# Nanobody Variants Against a Putative Transposase from Enterobacteriaceae

A phenylalanine on a helix is the centrepiece of this site: a large, greasy ring among charged and polar neighbours. The target is a putative transposase from Enterobacteriaceae, perhaps one domain of it, and the binder is a nanobody. Structures and outcomes alike are computed, not measured; each variant is judged on its modelled complex and how that interface scores.

Target sequence: MKKRNFSAEFKRESAQLVVDQNYTVADAAKAMDIGLSTMTRWVKQLRDERQGKTPKSLSDNTRTNRNT

Starting binder sequence: QVQLVESGGGVVQTGDSLMLSCTVSGHTSSVRVLGWFRQTPRKQREFVAAISRKTGVAIYGNSVKGRFTVSRDNAKNMVYLRMNSLKPEDTAVYFCAVASSTYYGWDVEEFFDYWGQGTQVTVSS

The predicted pose of the binder on its target:
């Protein structure tokens, strides 16, 4: 299996700045040098996961890929 | 391109402390986030800690919060992981990694672009 989820935990912990530590999304994005839209998406995914939605996968939003 | 070399691994006892170091070289101005990951015998590589190069803000995996501290020295292009109160479950190969890409807005699975070869930490019970 070559599929890797190494960054999933990093993304979750980055979003915890907002969900658990009272950062605004903008401040968390600046703190980690991550795009605002990316941090917004990660925060939404973390909140969904904590509401008991079992199949929380960060791959759900690959459709918004627009760089390069 | 960026090169990463870890050092400081070894065999220690439960309750001991250990500091890992990572030398970052090459095109270091492009580095945004520096992190530590580990791979346990259980096969899945696990996030340990990360620190923003620009701001110094650090985040940690739940299994290491309160015990591990990540820091960086931008002048020396070093990132460190101080590990306290080590437990047998901390036994793993520890990898230094950096994110230098601008993949924000992409939902790519791998955020970190460059990885070291890893250093073994073994915690005896």
């Amino acid at each position: 299996m070559k599929k890797r989820n190494f960054s999933a935990e990093f993304k979750r912990e980055s979003a915890q700045l907002v969900v658990d530590q009272n950062y605004t999304v903008a401040d968390a994005a600046k703190a980690m040098d991550i795009g605002l839209s990316t941090m917004t998406r990660w925060v939404k995914q973390l909140r969904d996961e904590r509401q008991g939605k079992t199949p929380k996968s960060l791959s759900d939003n690959t459709r918004t890929n627009r760089n390069t | 391109q960026v090169q990463l070399v870890e050092s400081g691994g070894g065999v220690v006892q439960t309750g001991d402390s250990l500091m890992l170091s990572c030398t970052v070289s090459g095109h270091t101005s492009s580095v945004r986030v520096l992190g530590w990951f580990r791979q346990t015998p259980r096969k899945q590589r696990e996030f340990v800690a990360a620190i923003s190069r620009k701001t110094g803000v650090a985040i940690y995996g739940n299994s290491v919060k309160g015990r591990f501290t990540v820091s960086r020295d931008n002048a020396k292009n070093m990132v460190y992981l101080r590990m306290n109160s080590l437990k047998p479950e901390d036994t793993a190969v520890y990898f230094c990694a950096v994110a230098s890409s601008t993949y924000y807005g992409w939902d790519v699975e791998e955020f970190f672009d460059y990885w070291g070869q890893g250093t073994q930490v073994t915690v005896s019970s």

Numbering is sequential along each chain, not an antibody scheme. The phenylalanine is target Phe10. In the starting model, binder Val33, Phe47, Ala50, Ile59, Phe111 and Phe112 all pack on it. Ile59, in CDR2, also reaches target Glu13, Ser14, Leu17 and Met32. Around this greasy centre, binder Arg32 pairs with target Asp33, Lys65 with Glu13, and Glu109 with Lys3. Framework residues Phe37, Arg45 and Trp115 pack on target Phe6. The starting design is the first lead.

## Tyr103Glu and Val108Ala

Both swaps lie in CDR3. Tyr103 only grazes target Asn67, while Val108 forms a hydrogen bond to target Lys11 through its backbone. The variant is far inferior by the score, and the current lead stays. The model finds no dependable placement for the altered binder, so there are no new contacts to read. The old ones do not explain so large a drop, since alanine still has a backbone that could bond.

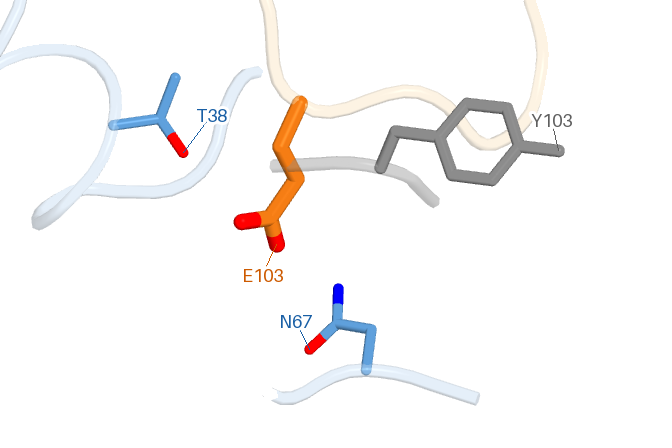
Close-up of Tyr103Glu laid onto the earlier pose, with the old side chain gray, the new one orange and target residues Thr38 and Asn67 blue. In every panel, a dashed line is a polar contact in that particular model; the text counts only contacts that most of the models share.

## Ile59Met and Tyr103His

Ile59 packs on target Phe10, Glu13, Ser14, Leu17 and Met32; Tyr103 again has only its glancing touch on Asn67. With methionine and histidine in their places, predicted affinity decreases sharply, and the lead is unchanged. No trustworthy complex emerges. Methionine is greasy too, but more flexible than isoleucine, which may suit this crowded position less well; the histidine could equally be at fault.

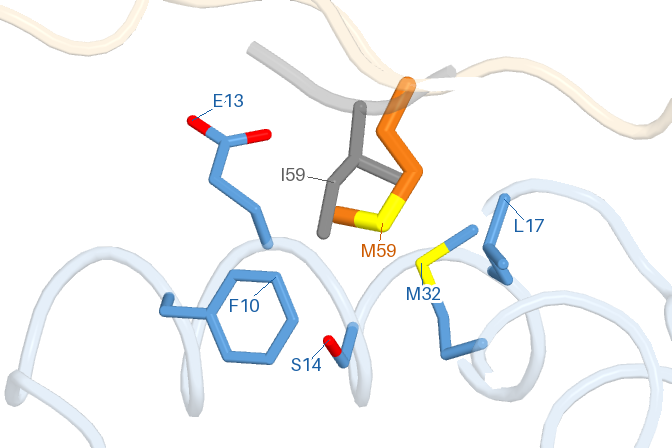
Close-up of Ile59Met with target residues Phe10, Glu13, Ser14, Leu17 and Met32.

## Thr55Ala and Phe111Ile

In CDR2, the Thr55 side chain hydrogen-bonds to the backbone of target Ala31 and packs on that residue. In CDR3, Phe111 bonds to Ser7 through its backbone and packs on Phe10, Ile34 and Trp42. This variant is superior by the score and becomes the current lead, carrying both swaps. Ala55 keeps only the packing on Ala31; Ile111 keeps the Ser7 bond and the Phe10 packing. The binder shifts on the target: Val57 now reaches Leu17 and the Asn62 backbone bonds to Glu9, while Tyr104 loses Ile34, Gly35 and Thr38. The smaller isoleucine may permit this resettling, though the two swaps are not separated.

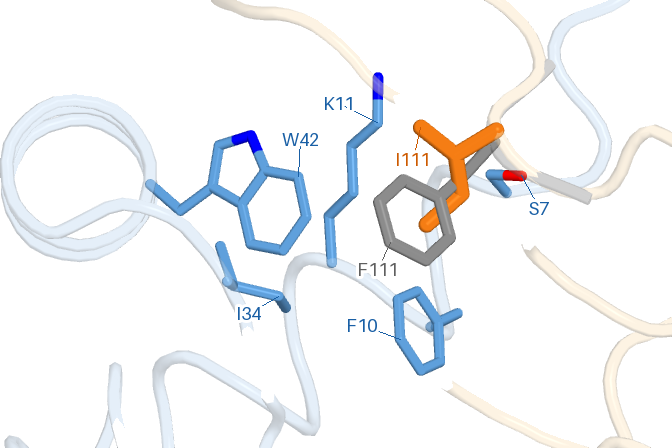
Close-up of Phe111Ile with target residues Ser7, Phe10, Lys11, Ile34 and Trp42.

## Arg32Glu, Ala50Leu and Ser52Tyr

Arg32 in CDR1 packs on target Asp33. Ala50 packs on Phe10, and the Ser52 side chain hydrogen-bonds to the backbone of Ala31 while packing on Met32. The triple swap brings a large predicted loss, so the lead is kept. Its pose cannot be relied on. Glu32 would set a negative charge near the negative Asp33, a likely source of repulsion, but the two bulkier CDR2 residues may also contribute.

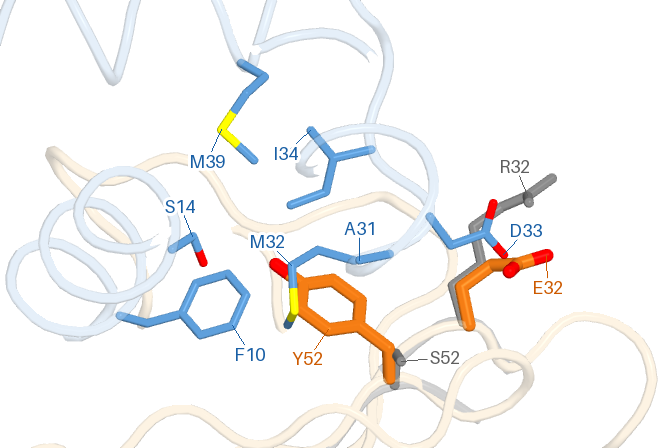
Close-up of Arg32Glu and Ser52Tyr laid onto the earlier pose, with target residues including Ala31, Met32 and Asp33.

## Val33Ile and Glu110Leu

Val33 in CDR1 packs on target Phe10. Glu110 in CDR3 packs on Phe6, and its side chain hydrogen-bonds to Ser7 and to the backbone of Phe6 and Ser7. The variant is inferior by the score, by a clear but not extreme margin, and is not carried forward. Ile33 adds Met32 to its Phe10 packing, Arg32 gains a hydrogen bond to the Asp33 backbone, and Leu110 turns to Phe10. Leucine's side chain cannot form hydrogen bonds, so losing that polar network probably outweighs the added greasy contact.

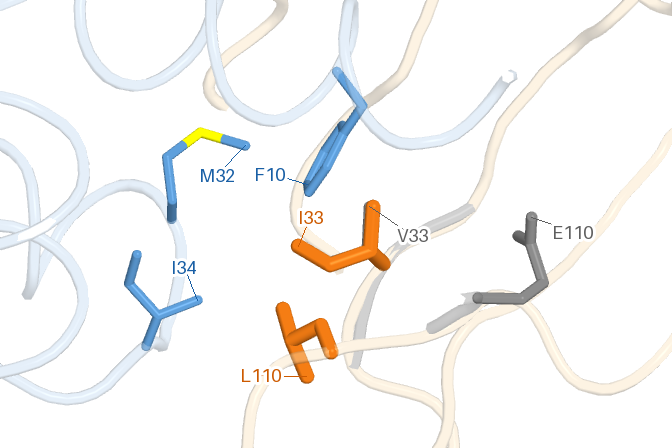
Close-up of Val33Ile and Glu110Leu, the old binder laid onto the new pose, with target residues Phe10, Met32 and Ile34.

## Val33Ile and Leu34Met

Val33Ile returns, this time beside Leu34Met. Val33 packs on Phe10; Leu34 has no lasting target contact. Predicted affinity is essentially unchanged, and the current lead remains in place. Ile33 still packs on Phe10, Met34 still touches nothing steadily, and Glu109 picks up packing on target Lys3. Both swaps exchange one greasy side chain for another, which fits the flat result and makes Glu110Leu the likelier culprit in the previous variant.

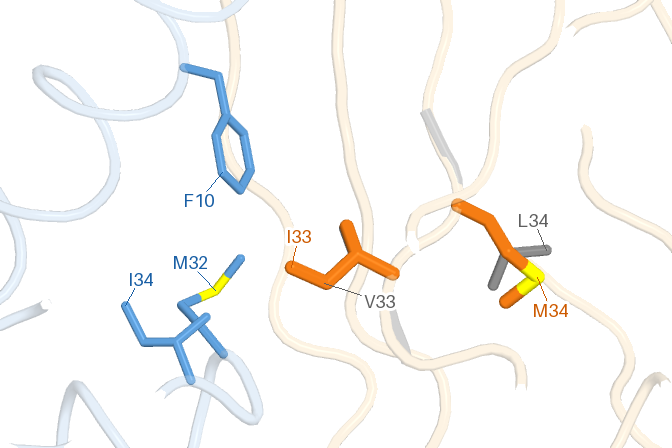
Close-up of Val33Ile and Leu34Met, the old binder laid onto the new pose, with target residues Phe10, Met32 and Ile34.

## Ser52Thr and Ala55Thr

Ser52 bonds through its side chain to the Ala31 backbone and packs on Met32; Ala55 packs on Ala31. The second swap would restore the original threonine. Together they are far inferior by the score, and the lead keeps Ser52 and Ala55. The complex is not modelled reliably. Threonine retains serine's hydroxyl, so lost polarity is not the explanation; its extra methyl group may crowd position 52, but the contacts do not settle the matter.

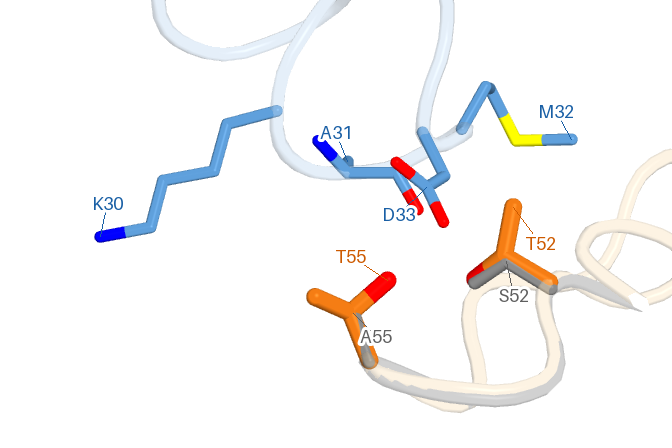
Close-up of Ser52Thr and Ala55Thr laid onto the earlier pose, with target residues Lys30, Ala31, Met32 and Asp33.

## Val108Pro and Phe112Lys

Val108 offers its backbone bond to target Lys11, and Phe112 packs on Phe10. Changing both produces a steep predicted loss; neither swap is kept. The prediction gives no firm pose. Lysine replaces an aromatic ring with a charged chain beside greasy Phe10, a plausible penalty, although proline's rigid backbone could also disturb the loop.

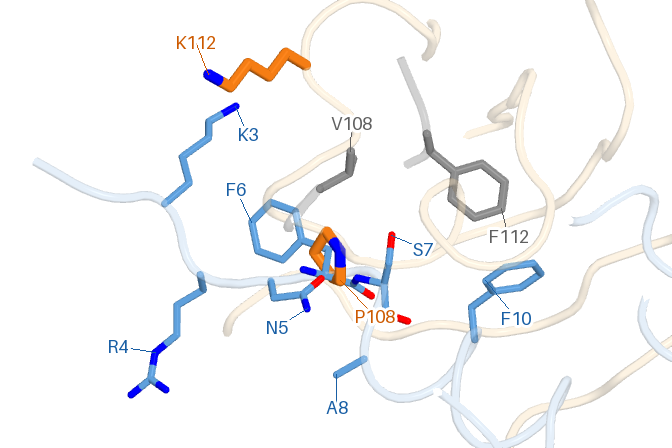
Close-up of Val108Pro and Phe112Lys laid onto the earlier pose, with target residues including Phe6, Ser7 and Phe10.

## Ile59Pro and Ile111Val

Ile59 packs on target Phe10, Glu13, Ser14 and Met32. Ile111 packs on Phe10 and bonds to Ser7 through its backbone. The variant falls far behind the current lead, which is retained, and its placement is too uncertain to interpret. Both replacements are smaller than isoleucine, so the likely cost is greasy surface around Phe10; which swap matters more is unknown.

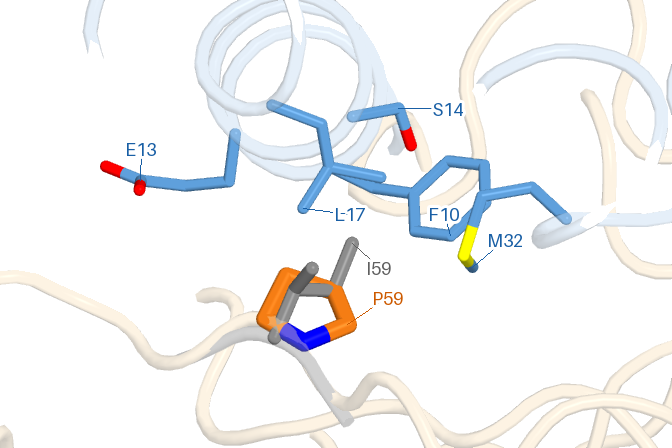
Close-up of Ile59Pro laid onto the earlier pose, with target residues Phe10, Glu13, Ser14, Leu17 and Met32.

## Ser52Ile and Ile59Ser

These swaps reverse the character of two CDR2 positions. Ser52 hydrogen-bonds to the Ala31 backbone and packs on Met32, while Ile59 covers Phe10, Glu13, Ser14 and Met32. Predicted affinity decreases greatly, leaving the lead as it is, and no credible interface appears. Isoleucine cannot replace the serine's side-chain hydrogen bond, and serine offers little greasy surface for Phe10, so the polarity is probably mismatched at both places.

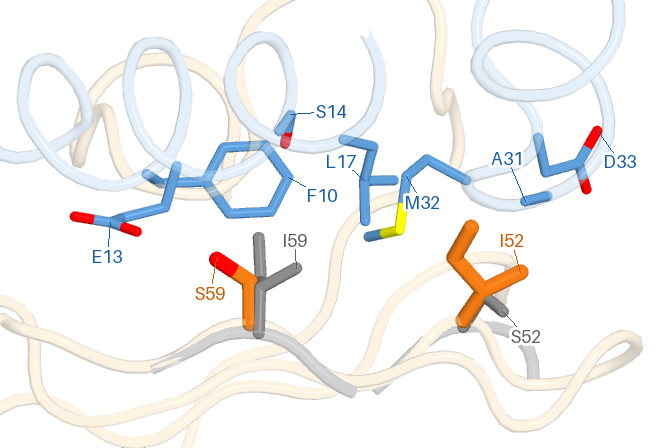
Close-up of Ser52Ile and Ile59Ser laid onto the earlier pose, with target residues including Phe10, Ala31 and Met32.

## Ala50Ile and Glu109Tyr

Ala50 packs on target Phe10, and Glu109 packs on Asn5. Enlarging the first and replacing the second with an aromatic leads to a large predicted loss. The current lead survives; the variant has no well-defined pose. Isoleucine is much bulkier than alanine and may not fit at position 50, but the removal of Glu109's charge is not ruled out.

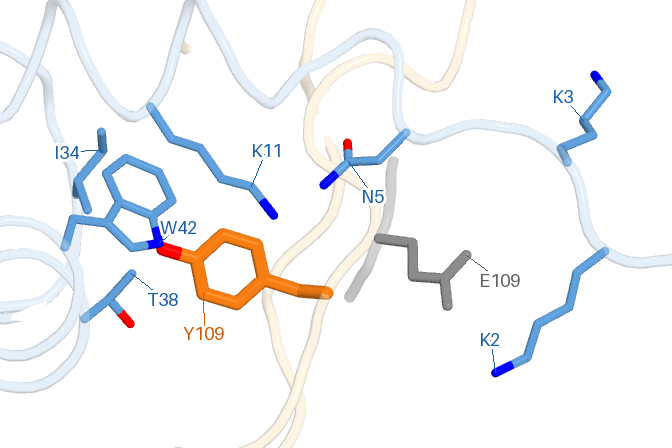
Close-up of Glu109Tyr laid onto the earlier pose, with target residues including Lys3, Asn5 and Lys11.

## Val57Trp, Tyr103Trp and Trp106Leu

Val57 packs on target Leu17, Ala31 and Met32. Tyr103 brushes Thr38, and Trp106 packs on Gln45. The triple variant is far inferior by the score and is set aside, with its binding arrangement unresolved. Tryptophan is far larger than valine, so crowding at position 57 is a reasonable suspicion, not an isolated cause.

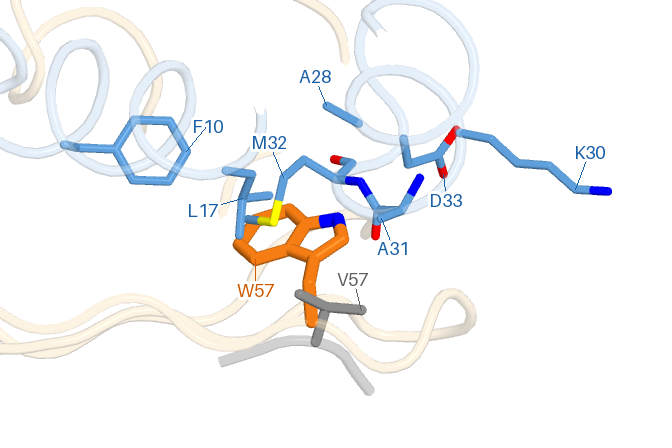
Close-up of Val57Trp laid onto the earlier pose, with target residues including Leu17, Ala31 and Met32.

## Gly105Tyr, Glu110His and Ile111Gln

Three CDR3 positions change. Gly105 lightly touches target Arg41; Glu110 holds its hydrogen bonds to Ser7 and the Phe6–Ser7 backbone; Ile111 packs on Phe10 and bonds to Ser7 through its backbone. A severe predicted loss follows, and the lead is untouched. No pose merits confidence. Glutamine brings a polar side chain to the greasy Phe10 contact, one likely weakness among three changes.

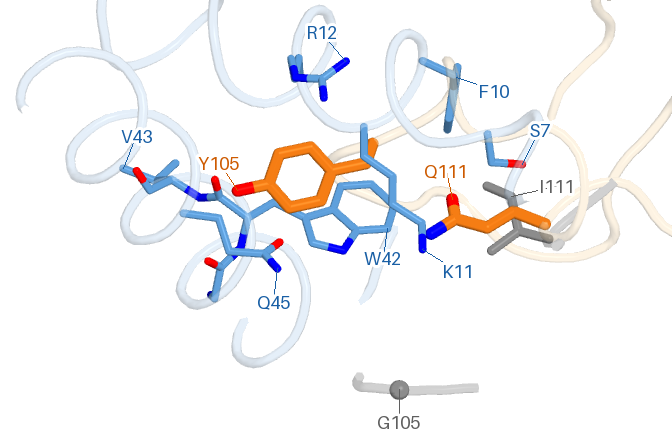
Close-up of Gly105Tyr and Ile111Gln laid onto the earlier pose, with target residues including Ser7, Phe10 and Arg41.

## Glu109Tyr and Glu110Ser

Glu109 packs on target Asn5, while Glu110 packs on Phe6 and makes its set of hydrogen bonds to Phe6 and Ser7. Predicted affinity decreases by a large margin, and both glutamates stay in the lead. Here new contacts are visible: Tyr109 packs on Met1 and Phe6, and Val108 on Phe6 and Ser7. Yet Ser110 holds nothing steadily, and Val33 leaves Phe10. Serine is shorter than glutamate, which may put the old hydrogen bonds out of reach.

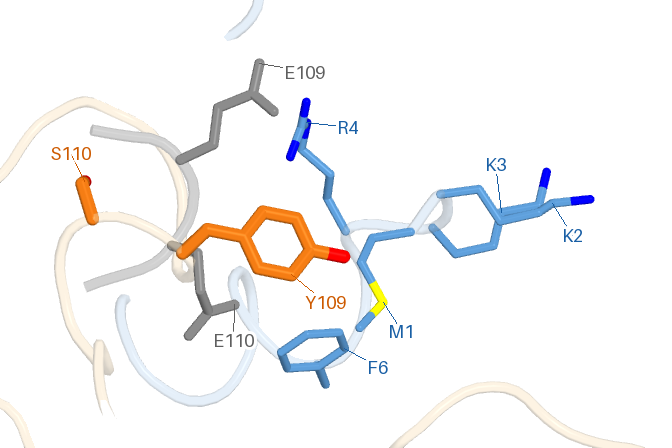
Close-up of Glu109Tyr and Glu110Ser, the old binder laid onto the new pose, with target residues including Met1, Lys3 and Phe6.

## Leu34Met, Ala55Thr and Trp106Asn

Leu34 has no steady target contact, Ala55 packs on Ala31, and Trp106 packs on Gln45. The variant is superior by the score, and all three swaps enter the current lead. Thr55 regains its side-chain hydrogen bond to the Ala31 backbone, the likeliest source of benefit. Asn106 merely skims Arg41. Elsewhere, Lys54 packs on Asp33, and Tyr104 packs on Phe10 and bonds to the Met32 backbone; Ser52 and Val57 lose Met32, and Asn62 loses its Glu9 bond. The individual contributions remain unresolved.

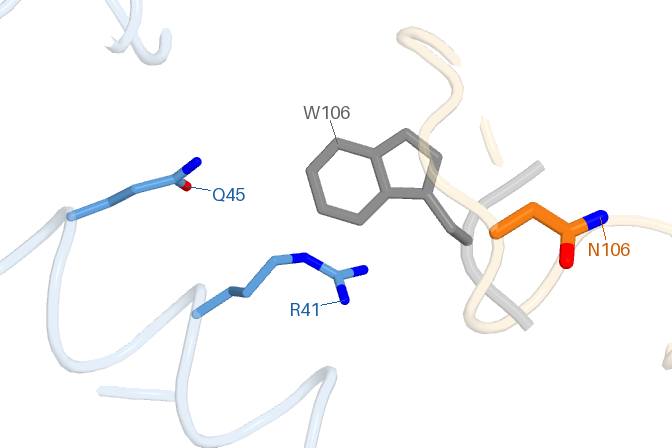
Close-up of Trp106Asn with target residues Arg41 and Gln45.

## Val33Ile and Ile59Leu

Val33 packs on target Phe10; Ile59 packs on Phe10, Glu13, Ser14, Leu17 and Met32. The pair gives a predicted gain, and both swaps join the lead. Ile33 and Leu59 keep exactly the same partners. Val57 regains Met32 and the Asn62 backbone regains Glu9, while Phe47 loses Glu13, Lys54 loses Asp33, Tyr104 loses Phe10, and Glu46 comes near the like-charged Glu9. Leucine's different greasy shape may fit the patch better, but the contacts alone do not prove it.

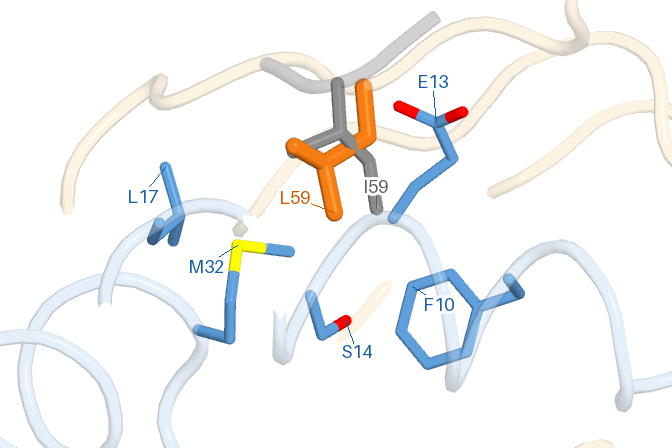
Close-up of Ile59Leu with target residues Phe10, Glu13, Ser14, Leu17 and Met32.

## Leu59Thr, Val108Trp and Glu109Ile

Leu59 spans the same five target residues. Val108 now barely meets Lys11, and Glu109 bonds to Lys11 through its backbone. The variant is far inferior by the score, so the lead stands. Thr59 retains only Glu13 and Met32, Trp108 finds no stable partner, and Ile109 just skirts Arg4 and Ser7. Threonine is smaller and more polar than leucine, consistent with the lost contact to Phe10 and Leu17, though all three swaps may matter.

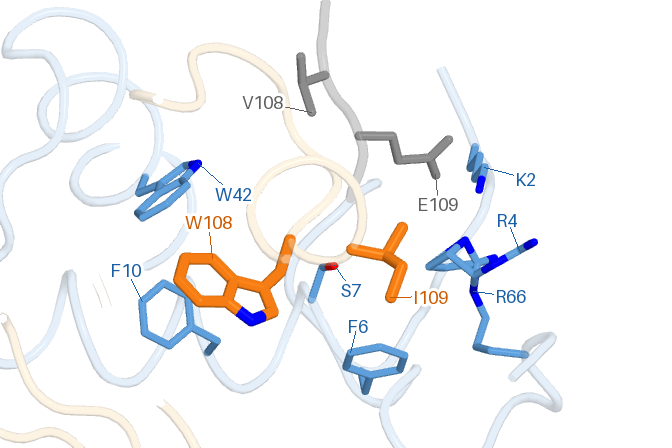
Close-up of Val108Trp and Glu109Ile, the old binder laid onto the new pose, with target residues including Arg4, Phe6 and Ser7.

## Ala50Leu, Tyr104Phe and Ile111Leu

Ala50 packs on target Phe10, Tyr104 on Ile34, and Ile111 on Phe10 and Trp42. The combined variant suffers a large predicted loss and is not adopted; its pose is unreliable. Leucine's extra bulk at position 50 is a plausible problem, as with the other enlargements there, but the swaps are not tested apart.

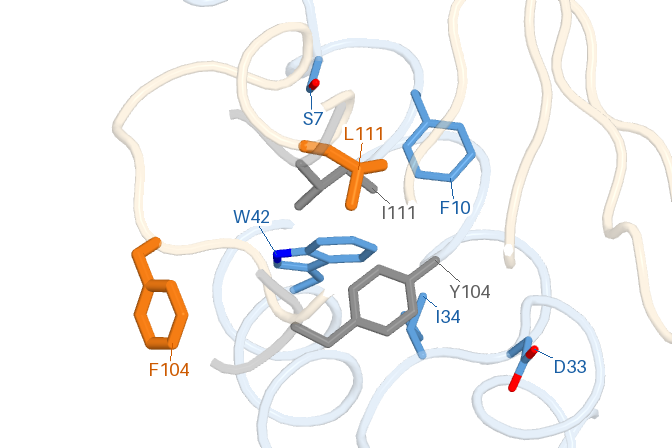
Close-up of Tyr104Phe and Ile111Leu laid onto the earlier pose, with target residues including Phe10, Ile34 and Trp42.

## The Overall Best Design

The best design is the lead formed by Val33Ile and Ile59Leu. Relative to the start, it carries Val33Ile, Leu34Met, Ile59Leu, Trp106Asn and Phe111Ile; position 55 is threonine again. It is far superior to the start by the score, though its predicted interface earns only moderate confidence.

Final binder sequence: QVQLVESGGGVVQTGDSLMLSCTVSGHTSSVRIMGWFRQTPRKQREFVAAISRKTGVALYGNSVKGRFTVSRDNAKNMVYLRMNSLKPEDTAVYFCAVASSTYYGNDVEEIFDYWGQGTQVTVSS

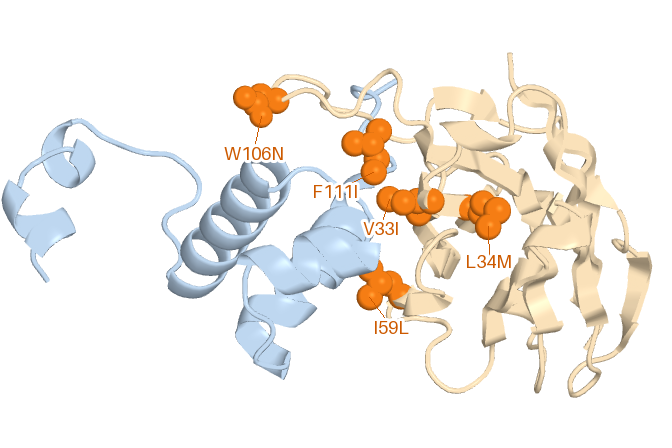
The whole final complex, with the target pale blue, the binder pale orange and the side chains that differ from the start shown as orange spheres.

## What This Target Wants from a Binder

The predictions favor a greasy surface over target Phe10, extending to Leu17 and Met32. Position 59 is central: leucine and isoleucine appear in the leads, while variants with methionine, proline, serine or threonine there all fall far behind. Isoleucine suits position 111 in the leads; variants with valine, leucine or glutamine fare badly. Position 33 accepts valine or isoleucine. Position 50 is best left as small alanine, since every variant enlarging it loses heavily.

Around that patch, polarity matters. Ser52 and Thr55 can both bond to the Ala31 backbone; every replacement of Ser52 accompanies a large loss, whereas alanine at 55 is tolerated in one lead. Glu110 is worth keeping for its bonds near Phe6 and Ser7, and Glu109 for a negative charge near the target's basic first residues, though its contacts vary. Arg32 suits Asp33, and Lys65 suits Glu13.

What to avoid is bulk at 50, lost greasy surface at 59, and loss of the acid at 110. Changes at 103 and 108 also accompany large losses, without a clear explanation from contacts. Most swaps were tested in company, so these are leanings of the predictions, and real binding remains unknown.